Fitting a helical minibinder to an NTF2 family protein

How can a small protein cover greasy side chains while accommodating the charges beside them? That is the problem posed by this bacterial member of the nuclear transport factor 2 family, whose site mixes methionine, leucine and aromatic residues with acids and bases across strands, helices and loops. All structures and changes in binding described here come from computation, not experiment.

The target sequence: MDELTVLLDKQAIKEVTDLFSTLDDEKAVAEQMKLLTDDAEITAYMGDSLYSSMRGKADIESTFTRLLGDFDGVYHLNGQLTLNRLTRDEAEGMLYCHVVLVEKQNDKTIIHNNYGRYEDSYVKRDGRWLLRKRTARFTVTDSREQEGAASE

The starting 65-residue binder: GRRKLTDEELARIARKYGKELAQFAYLQVKNMKNPTKRQKKRAKKALKKLEEAAENDPEFLEEEE

Modelled complex:
Amino acid sequence: MDELTVLLDKQAIKEVTDLFSTLDDEKAVAEQMKLLTDDAEITAYMGDSLYSSMRGKADIESTFTRLLGDFDGVYHLNGQLTLNRLTRDEAEGMLYCHVVLVEKQNDKTIIHNNYGRYEDSYVKRDGRWLLRKRTARFTVTDSREQEGAASE
Amino acid sequence: GRRKLTDEELARIARKYGKELAQFAYLQVKNMKNPTKRQKKRAKKALKKLEEAAENDPEFLEEEE
Repeated sequence: MDELTVLLDKQAIKEVTDLFSTLDDEKAVAEQMKLLTDDAEITAYMGDSLYSSMRGKADIESTFTRLLGDFDGVYHLNGQLTLNRLTRDEAEGMLYCHVVLVEKQNDKTIIHNNYGRYEDSYVKRDGRWLLRKRTARFTVTDSREQEGAASE
Repeated sequence: GRRKLTDEELARIARKYGKELAQFAYLQVKNMKNPTKRQKKRAKKALKKLEEAAENDPEFLEEEE
């Protein structure tokens, strides 16, 4: 591949994975599914513990709808993306992330900080990059009650 | 008697019975080095919710005795 094509592909892949996270924050799950292949798989670990394993768009959509519905706030900050393979129509890489989940319980607000990385596979279909497989590993987690968040 | 459920089993229970928030709360504390007493209590309640959701489900109620 020529240098311009490689640059455009890298940029497009970064945009897809960042948009996926942005749509997560907006709880726009139906729009998120458009960034996946039909046979996409998403697996998530918290430490060494399996949290979720989803196969196919329908499974991912229903699971994300329930998960995001349980939190009052969702915030992603994505970091460095390193591609270890890039061909004309396939790519693999790792993306670092910080995911904040906000949970309200009665008059308390709990802030969940999850630091991790995504191990991703991507495919290019009809000129568009799509996420085919993601393994999310959240290796550092911290939760705390937000002082002063609740009214009297 | 009752056996300890694996993390994989808890994940399947959470998905089957829509208890992903309880699973999340349990795992958050399990992965803490020094959880507070309040955090431990919440995790224990969360685990109980998962066990209760599957208490009559034969997939998860195997006994050796």

Each round alters the parent sequence, meaning the best design so far. Substitutions are always in the binder, and every residue mentioned with a number of 46 or higher belongs to the target.

1. Problem: In helix 2, L21 rests against target D70, F71 and E103, while Q28 touches M46 and hydrogen-bonds to N114 and S143. What follows from L to K at position 21 and Q to M at position 28? Solution: Predicted binding is stronger, and both substitutions enter the parent sequence. K21 forms a salt bridge with E103, and M28 lies against M46, H112, T141 and D142. Lysine plausibly suits the acidic surroundings, though either change could be responsible.

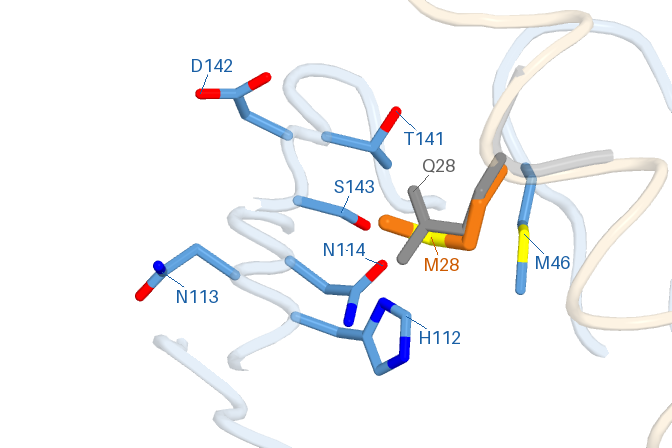
Q to M at position 28 near target M46, H112 and T141, with the old side chain gray, the new one orange and target residues blue. Dashes in these pictures mark polar contacts in a single prediction; only those that persist from model to model count as bonds in the text.

2. Problem: In helix 1, I13 has no steady contact, and R15 bonds to the target's S53 backbone and pairs with D59. In helix 2, Q23 touches Y51 and bonds to its backbone. What about I to L at position 13, R to Q at position 15 and Q to M at position 23? Solution: The modelled interface improves, so all three are kept. L13 makes no lasting contact, Q15 hydrogen-bonds to both earlier partners, and M23 lies against Y51. Binder A11 and E20 also gain contacts with Y51, so a better fit around that tyrosine may contribute.

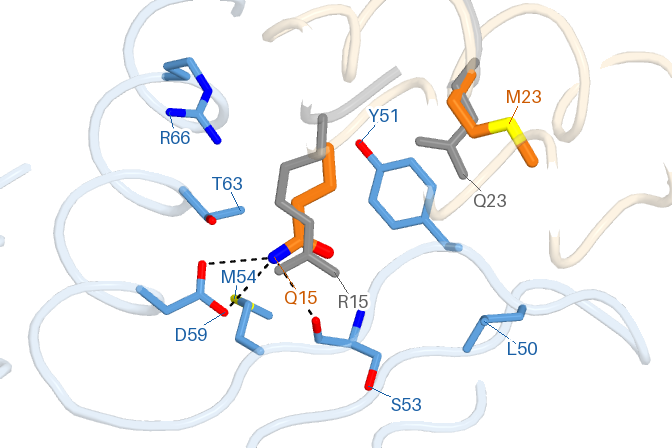
R to Q at position 15 and Q to M at position 23, with target Y51, S53 and D59.

3. Problem: Q15 hydrogen-bonds to target D59 and the S53 backbone. What does Q to Y at position 15 do? Solution: The variant is predicted to bind far more weakly and is discarded. Y15 still bonds to D59, but the S53 bond disappears, as does the backbone bond from binder E20 to Y51. The rigid ring may hold the binder away from this strand.

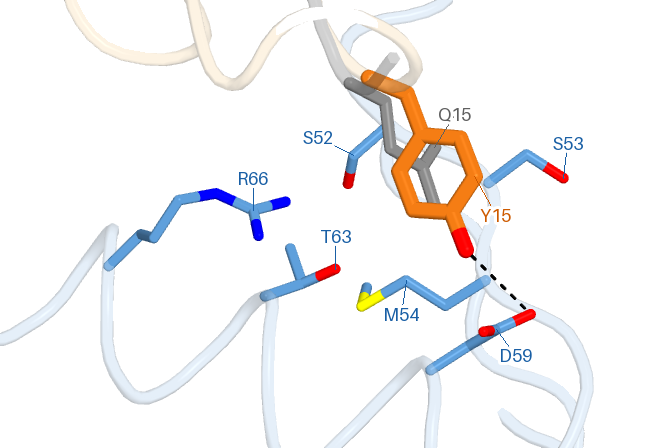
Q to Y at position 15, beside target S53 and D59.

4. Problem: F24, in helix 2, nestles among target M46, Y51, F71, L101 and H112. How does F to H at position 24 fare? Solution: Predicted binding is weaker, so F24 stays. Histidine reaches the same neighbours, but its polar ring is probably costlier to bury in this largely hydrophobic pocket.

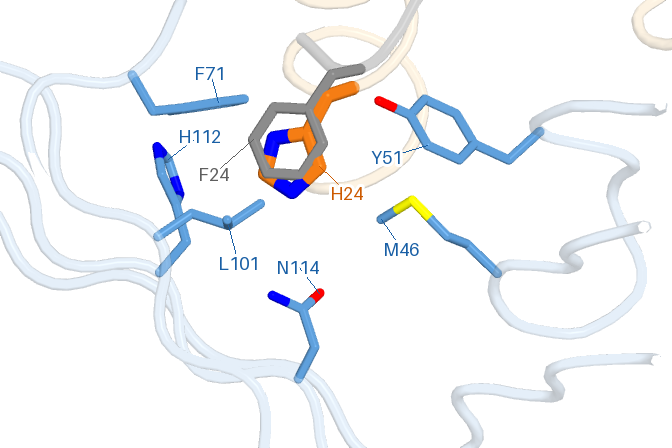
F to H at position 24, among target M46, Y51, F71, L101 and H112.

5. Problem: In helix 2, E20 forms a salt bridge with target R66 and a backbone bond to Y51, while L27 covers M46, S49 and Y51. What comes of E to H at position 20 and L to V at position 27? Solution: The modelled interface deteriorates sharply, and neither is kept. H20 touches R66 and L67 without either polar link, and V27 reaches only M46. Lost charge pairing and reduced coverage could both matter.

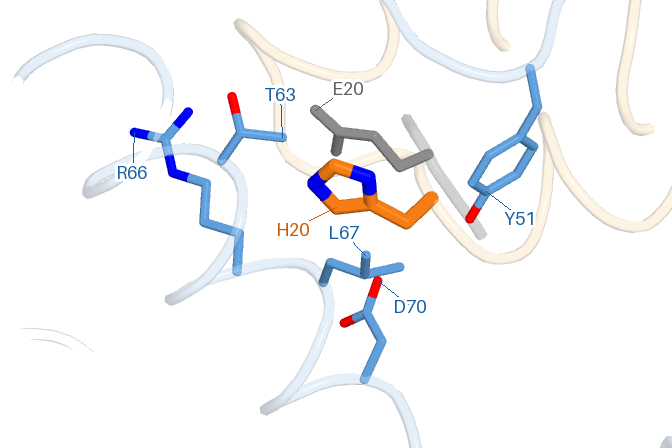
E to H at position 20, near target Y51, R66 and L67.

6. Problem: Neutral Q15 bonds to the target's S53 backbone and acidic D59. What happens with Q to R at position 15? Solution: Predicted binding weakens, and glutamine remains. R15 keeps the S53 bond and regains its salt bridge, so the contacts do not explain the loss. This isolated reversal does suggest that Q15 contributed in round 2.

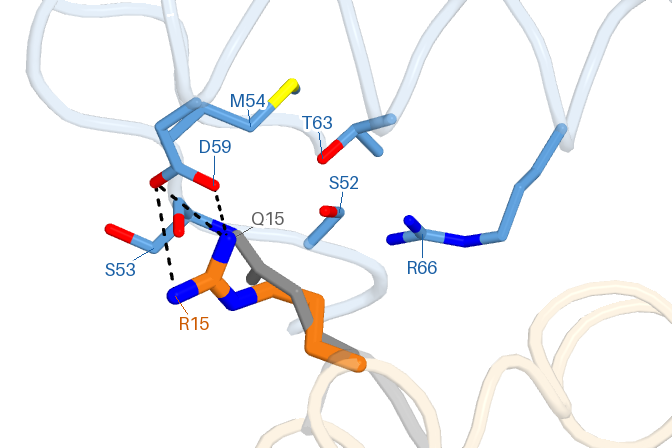
Q to R at position 15, with target S53 and D59.

7. Problem: Q15 bonds to target S53 and D59, E20 engages Y51 and R66, and K30 in helix 2 grazes S49. Consider Q to A at position 15, E to K at position 20 and K to Q at position 30: what results? Solution: Predicted binding is much weaker, and the set is dropped. No reliable bound arrangement emerges. Alanine cannot make the glutamine's bonds and lysine might repel R66, but the causes cannot be separated.

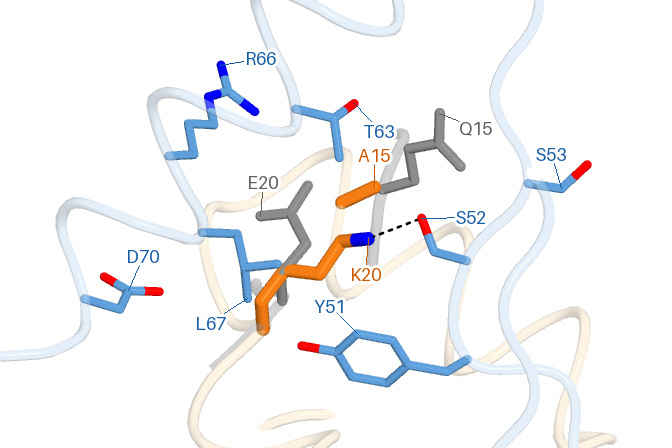
E to K at position 20 and Q to A at position 15, with target Y51, S53 and R66.

8. Problem: N31, in helix 2, hydrogen-bonds to the backbone of target M46. What is the effect of N to M at position 31? Solution: Predicted binding is essentially unchanged, and the parent sequence stands. M31 spreads over M46, G47, T139, V140 and T141. That packing may just offset the loss of its own hydrogen bond and the one between binder Q15 and D59.

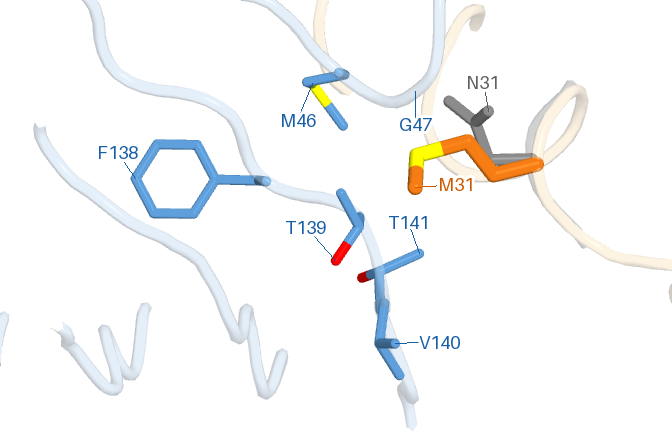
N to M at position 31, near target M46, G47 and T139 through T141.

9. Problem: K21 pairs with target E103 and bonds to the D70 backbone, while Q39 in helix 3 brushes S143. What follows K to L at position 21 and Q to V at position 39? Solution: This pair is predicted to bind much more weakly and is set aside. L21 touches D70 and F71 without polar bonds, and V39 has no stable partner. Losing the lysine is the likelier cause, although it is not tested alone.

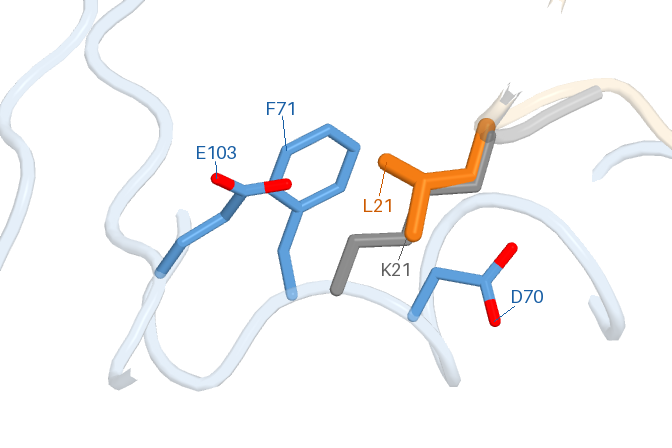
K to L at position 21, beside target D70, F71 and E103.

10. Problem: From helix 3, R42 also forms a salt bridge with target E103. What does R to Y at position 42 bring? Solution: The modelled interface holds about level, and R42 is retained. Y42 hydrogen-bonds to E103 and leans on Q105, which apparently makes up for the missing charge.

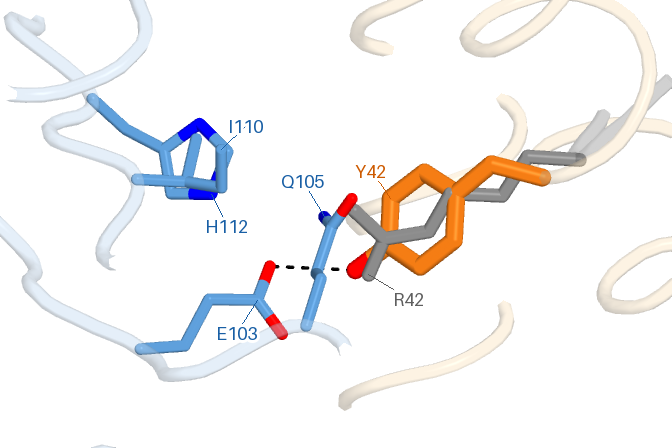
R to Y at position 42, with target E103 and Q105.

11. Problem: Q15 bonds to target S53 and D59, F24 fills the hydrophobic pocket, and R42 pairs with E103. How do Q to N at position 15, F to M at position 24 and R to S at position 42 fare together? Solution: Predicted binding is far weaker, and none is adopted. N15 keeps S53 and bonds to S52, T63 and R66 instead of D59. M24 touches only Y51, and S42 loses contact. The underfilled pocket is one suspect among several.

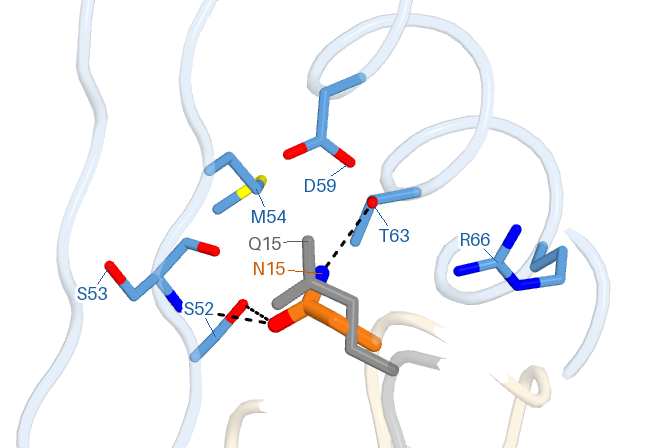
Q to N at position 15, among target S52, S53, D59, T63 and R66.

12. Problem: The ring of F24 contacts target M46, Y51, F71, L101 and H112. What about F to S at position 24 alone? Solution: The modelled interface deteriorates severely, so F24 stays. The binder has no dependable placement, probably because small, polar serine leaves the pocket empty.

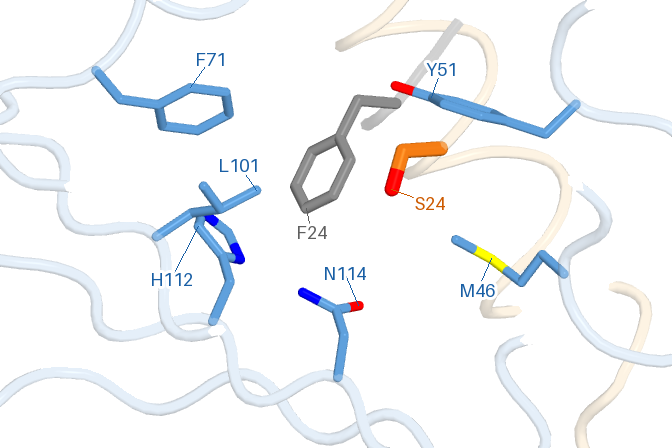
F to S at position 24, with target M46, Y51, F71, L101 and H112.

13. Problem: L27 lies across target M46, S49 and Y51. What results from L to Q at position 27? Solution: The design is predicted to bind far more weakly and is dropped. Q27 still touches M46 and Y51 and adds a bond to the L50 backbone. That bond likely cannot repay burying an amide against nonpolar surfaces.

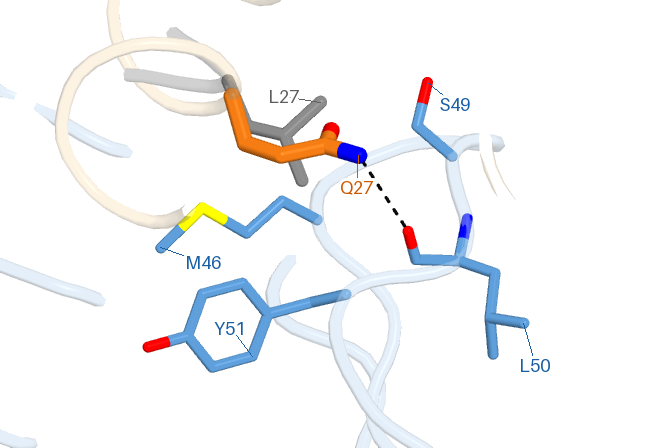
L to Q at position 27, near target M46, S49, L50 and Y51.

14. Problem: E20 engages target R66 and Y51, M23 rests on Y51, and K30 skims S49. What comes of E to Q at position 20, M to Q at position 23 and K to A at position 30? Solution: Predicted binding weakens greatly, leaving the parent sequence in place. Q20 makes only glancing contacts, Q23 bonds to the Y51 backbone, and A30 has no steady partner. The missing R66 salt bridge is a plausible cause, though not an isolated one.

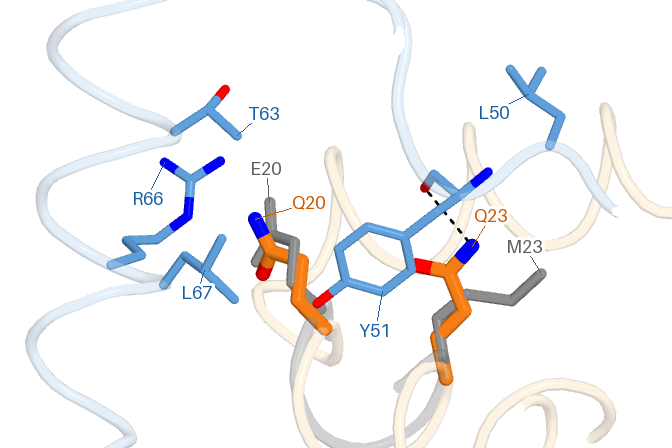
E to Q at position 20 and M to Q at position 23, with target Y51 and R66.

15. Problem: L27 sits against target M46, S49 and Y51. What happens with L to Y at position 27? Solution: Much weaker binding is predicted, and leucine stays. No trustworthy complex forms in the model. Tyrosine may be too bulky here, and like glutamine it introduces a polar group.

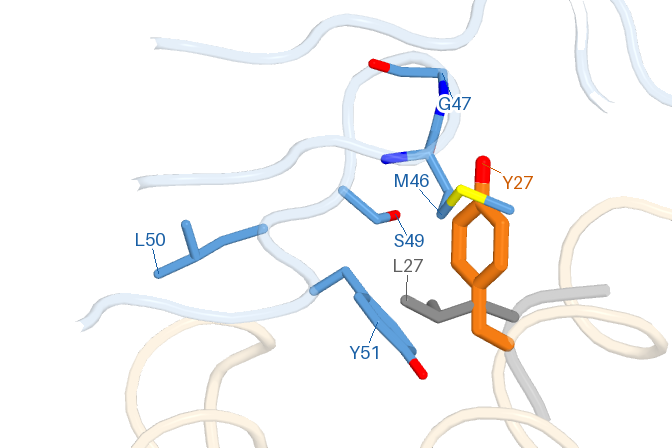
L to Y at position 27, beside target M46, S49 and Y51.

16. Problem: K21 engages target D70 and E103, while M28 now touches H112 and S143. What do K to P at position 21 and M to Q at position 28 produce? Solution: The modelled interface deteriorates greatly, and both are rejected. Q28 recovers its bonds to N114 and S143, but P21 merely touches D70, and binder E20 loses its bond to Y51. Proline removes the charge and may distort the helix, so this says little about position 28.

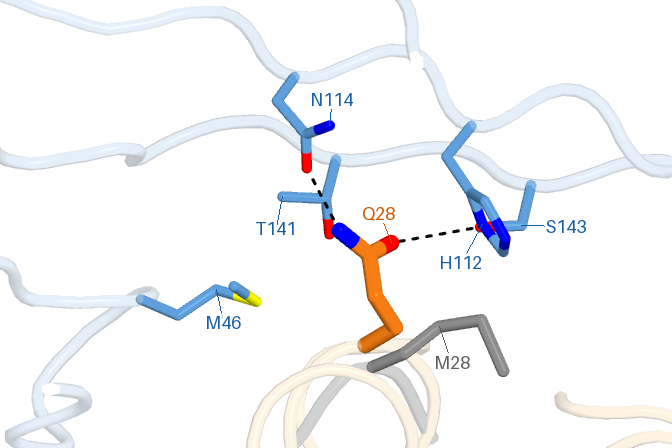
M to Q at position 28, among target M46, H112, N114 and S143.

17. Problem: A25, in helix 2, has no steady contact with the target. What does A to L at position 25 do? Solution: The variant is predicted to bind more tightly and becomes the parent sequence. L25 only grazes E103 and H112, while binder K21 gains contact with F71. Leucine may settle its neighbours, but these small changes do not fully explain the gain.

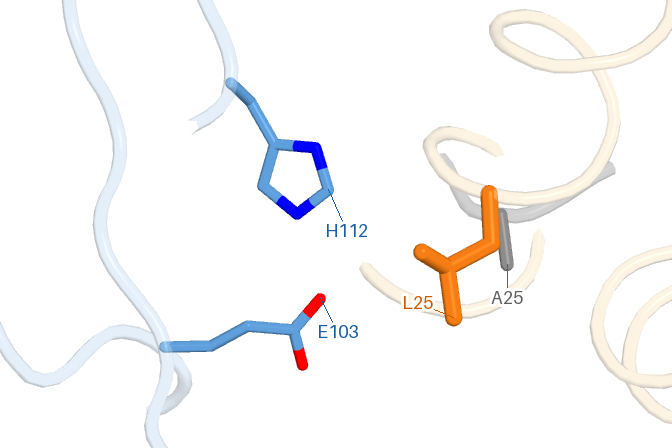
A to L at position 25, near target E103 and H112.

The best design carries L13, Q15, K21, M23, L25 and M28. Its modelled interface is confident, and it is predicted to bind far more tightly than the starting binder.

The final sequence: GRRKLTDEELARLAQKYGKEKAMFLYLMVKNMKNPTKRQKKRAKKALKKLEEAAENDPEFLEEEE

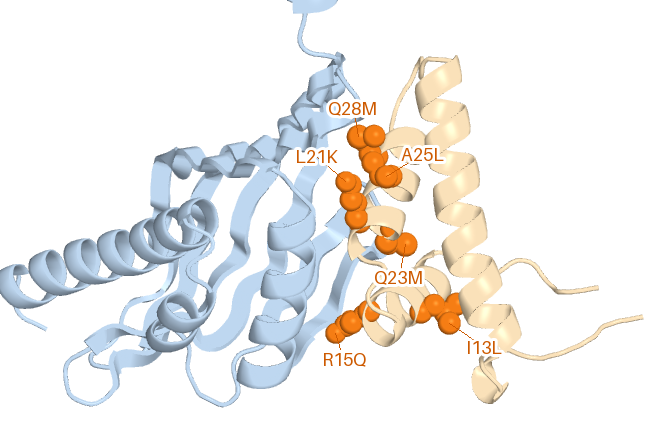
The whole final complex, with the target pale blue, the binder pale orange and side chains that differ from the start as orange spheres.

What, then, does this target want? The predictions favor a hydrophobic face on binder helix 2, with phenylalanine at position 24 in the pocket of target M46, Y51, F71, L101 and H112, and leucine at 27 across M46 and Y51. Leucine at 25 helps too. Methionines at 23 and 28 fit, although neither is tested alone.

Around that core, the predictions favor glutamine at binder position 15, bonding to target S53 and D59. Less directly, since these positions change only alongside others, they favor glutamate at 20 facing R66 and lysine at 21 facing D70 and E103. Position 31 tolerates methionine and position 42 tyrosine. They disfavor polar or small residues at 24, glutamine or tyrosine at 27, tyrosine or arginine at 15, and probably proline at 21 or the loss of either charge at 20 and 21.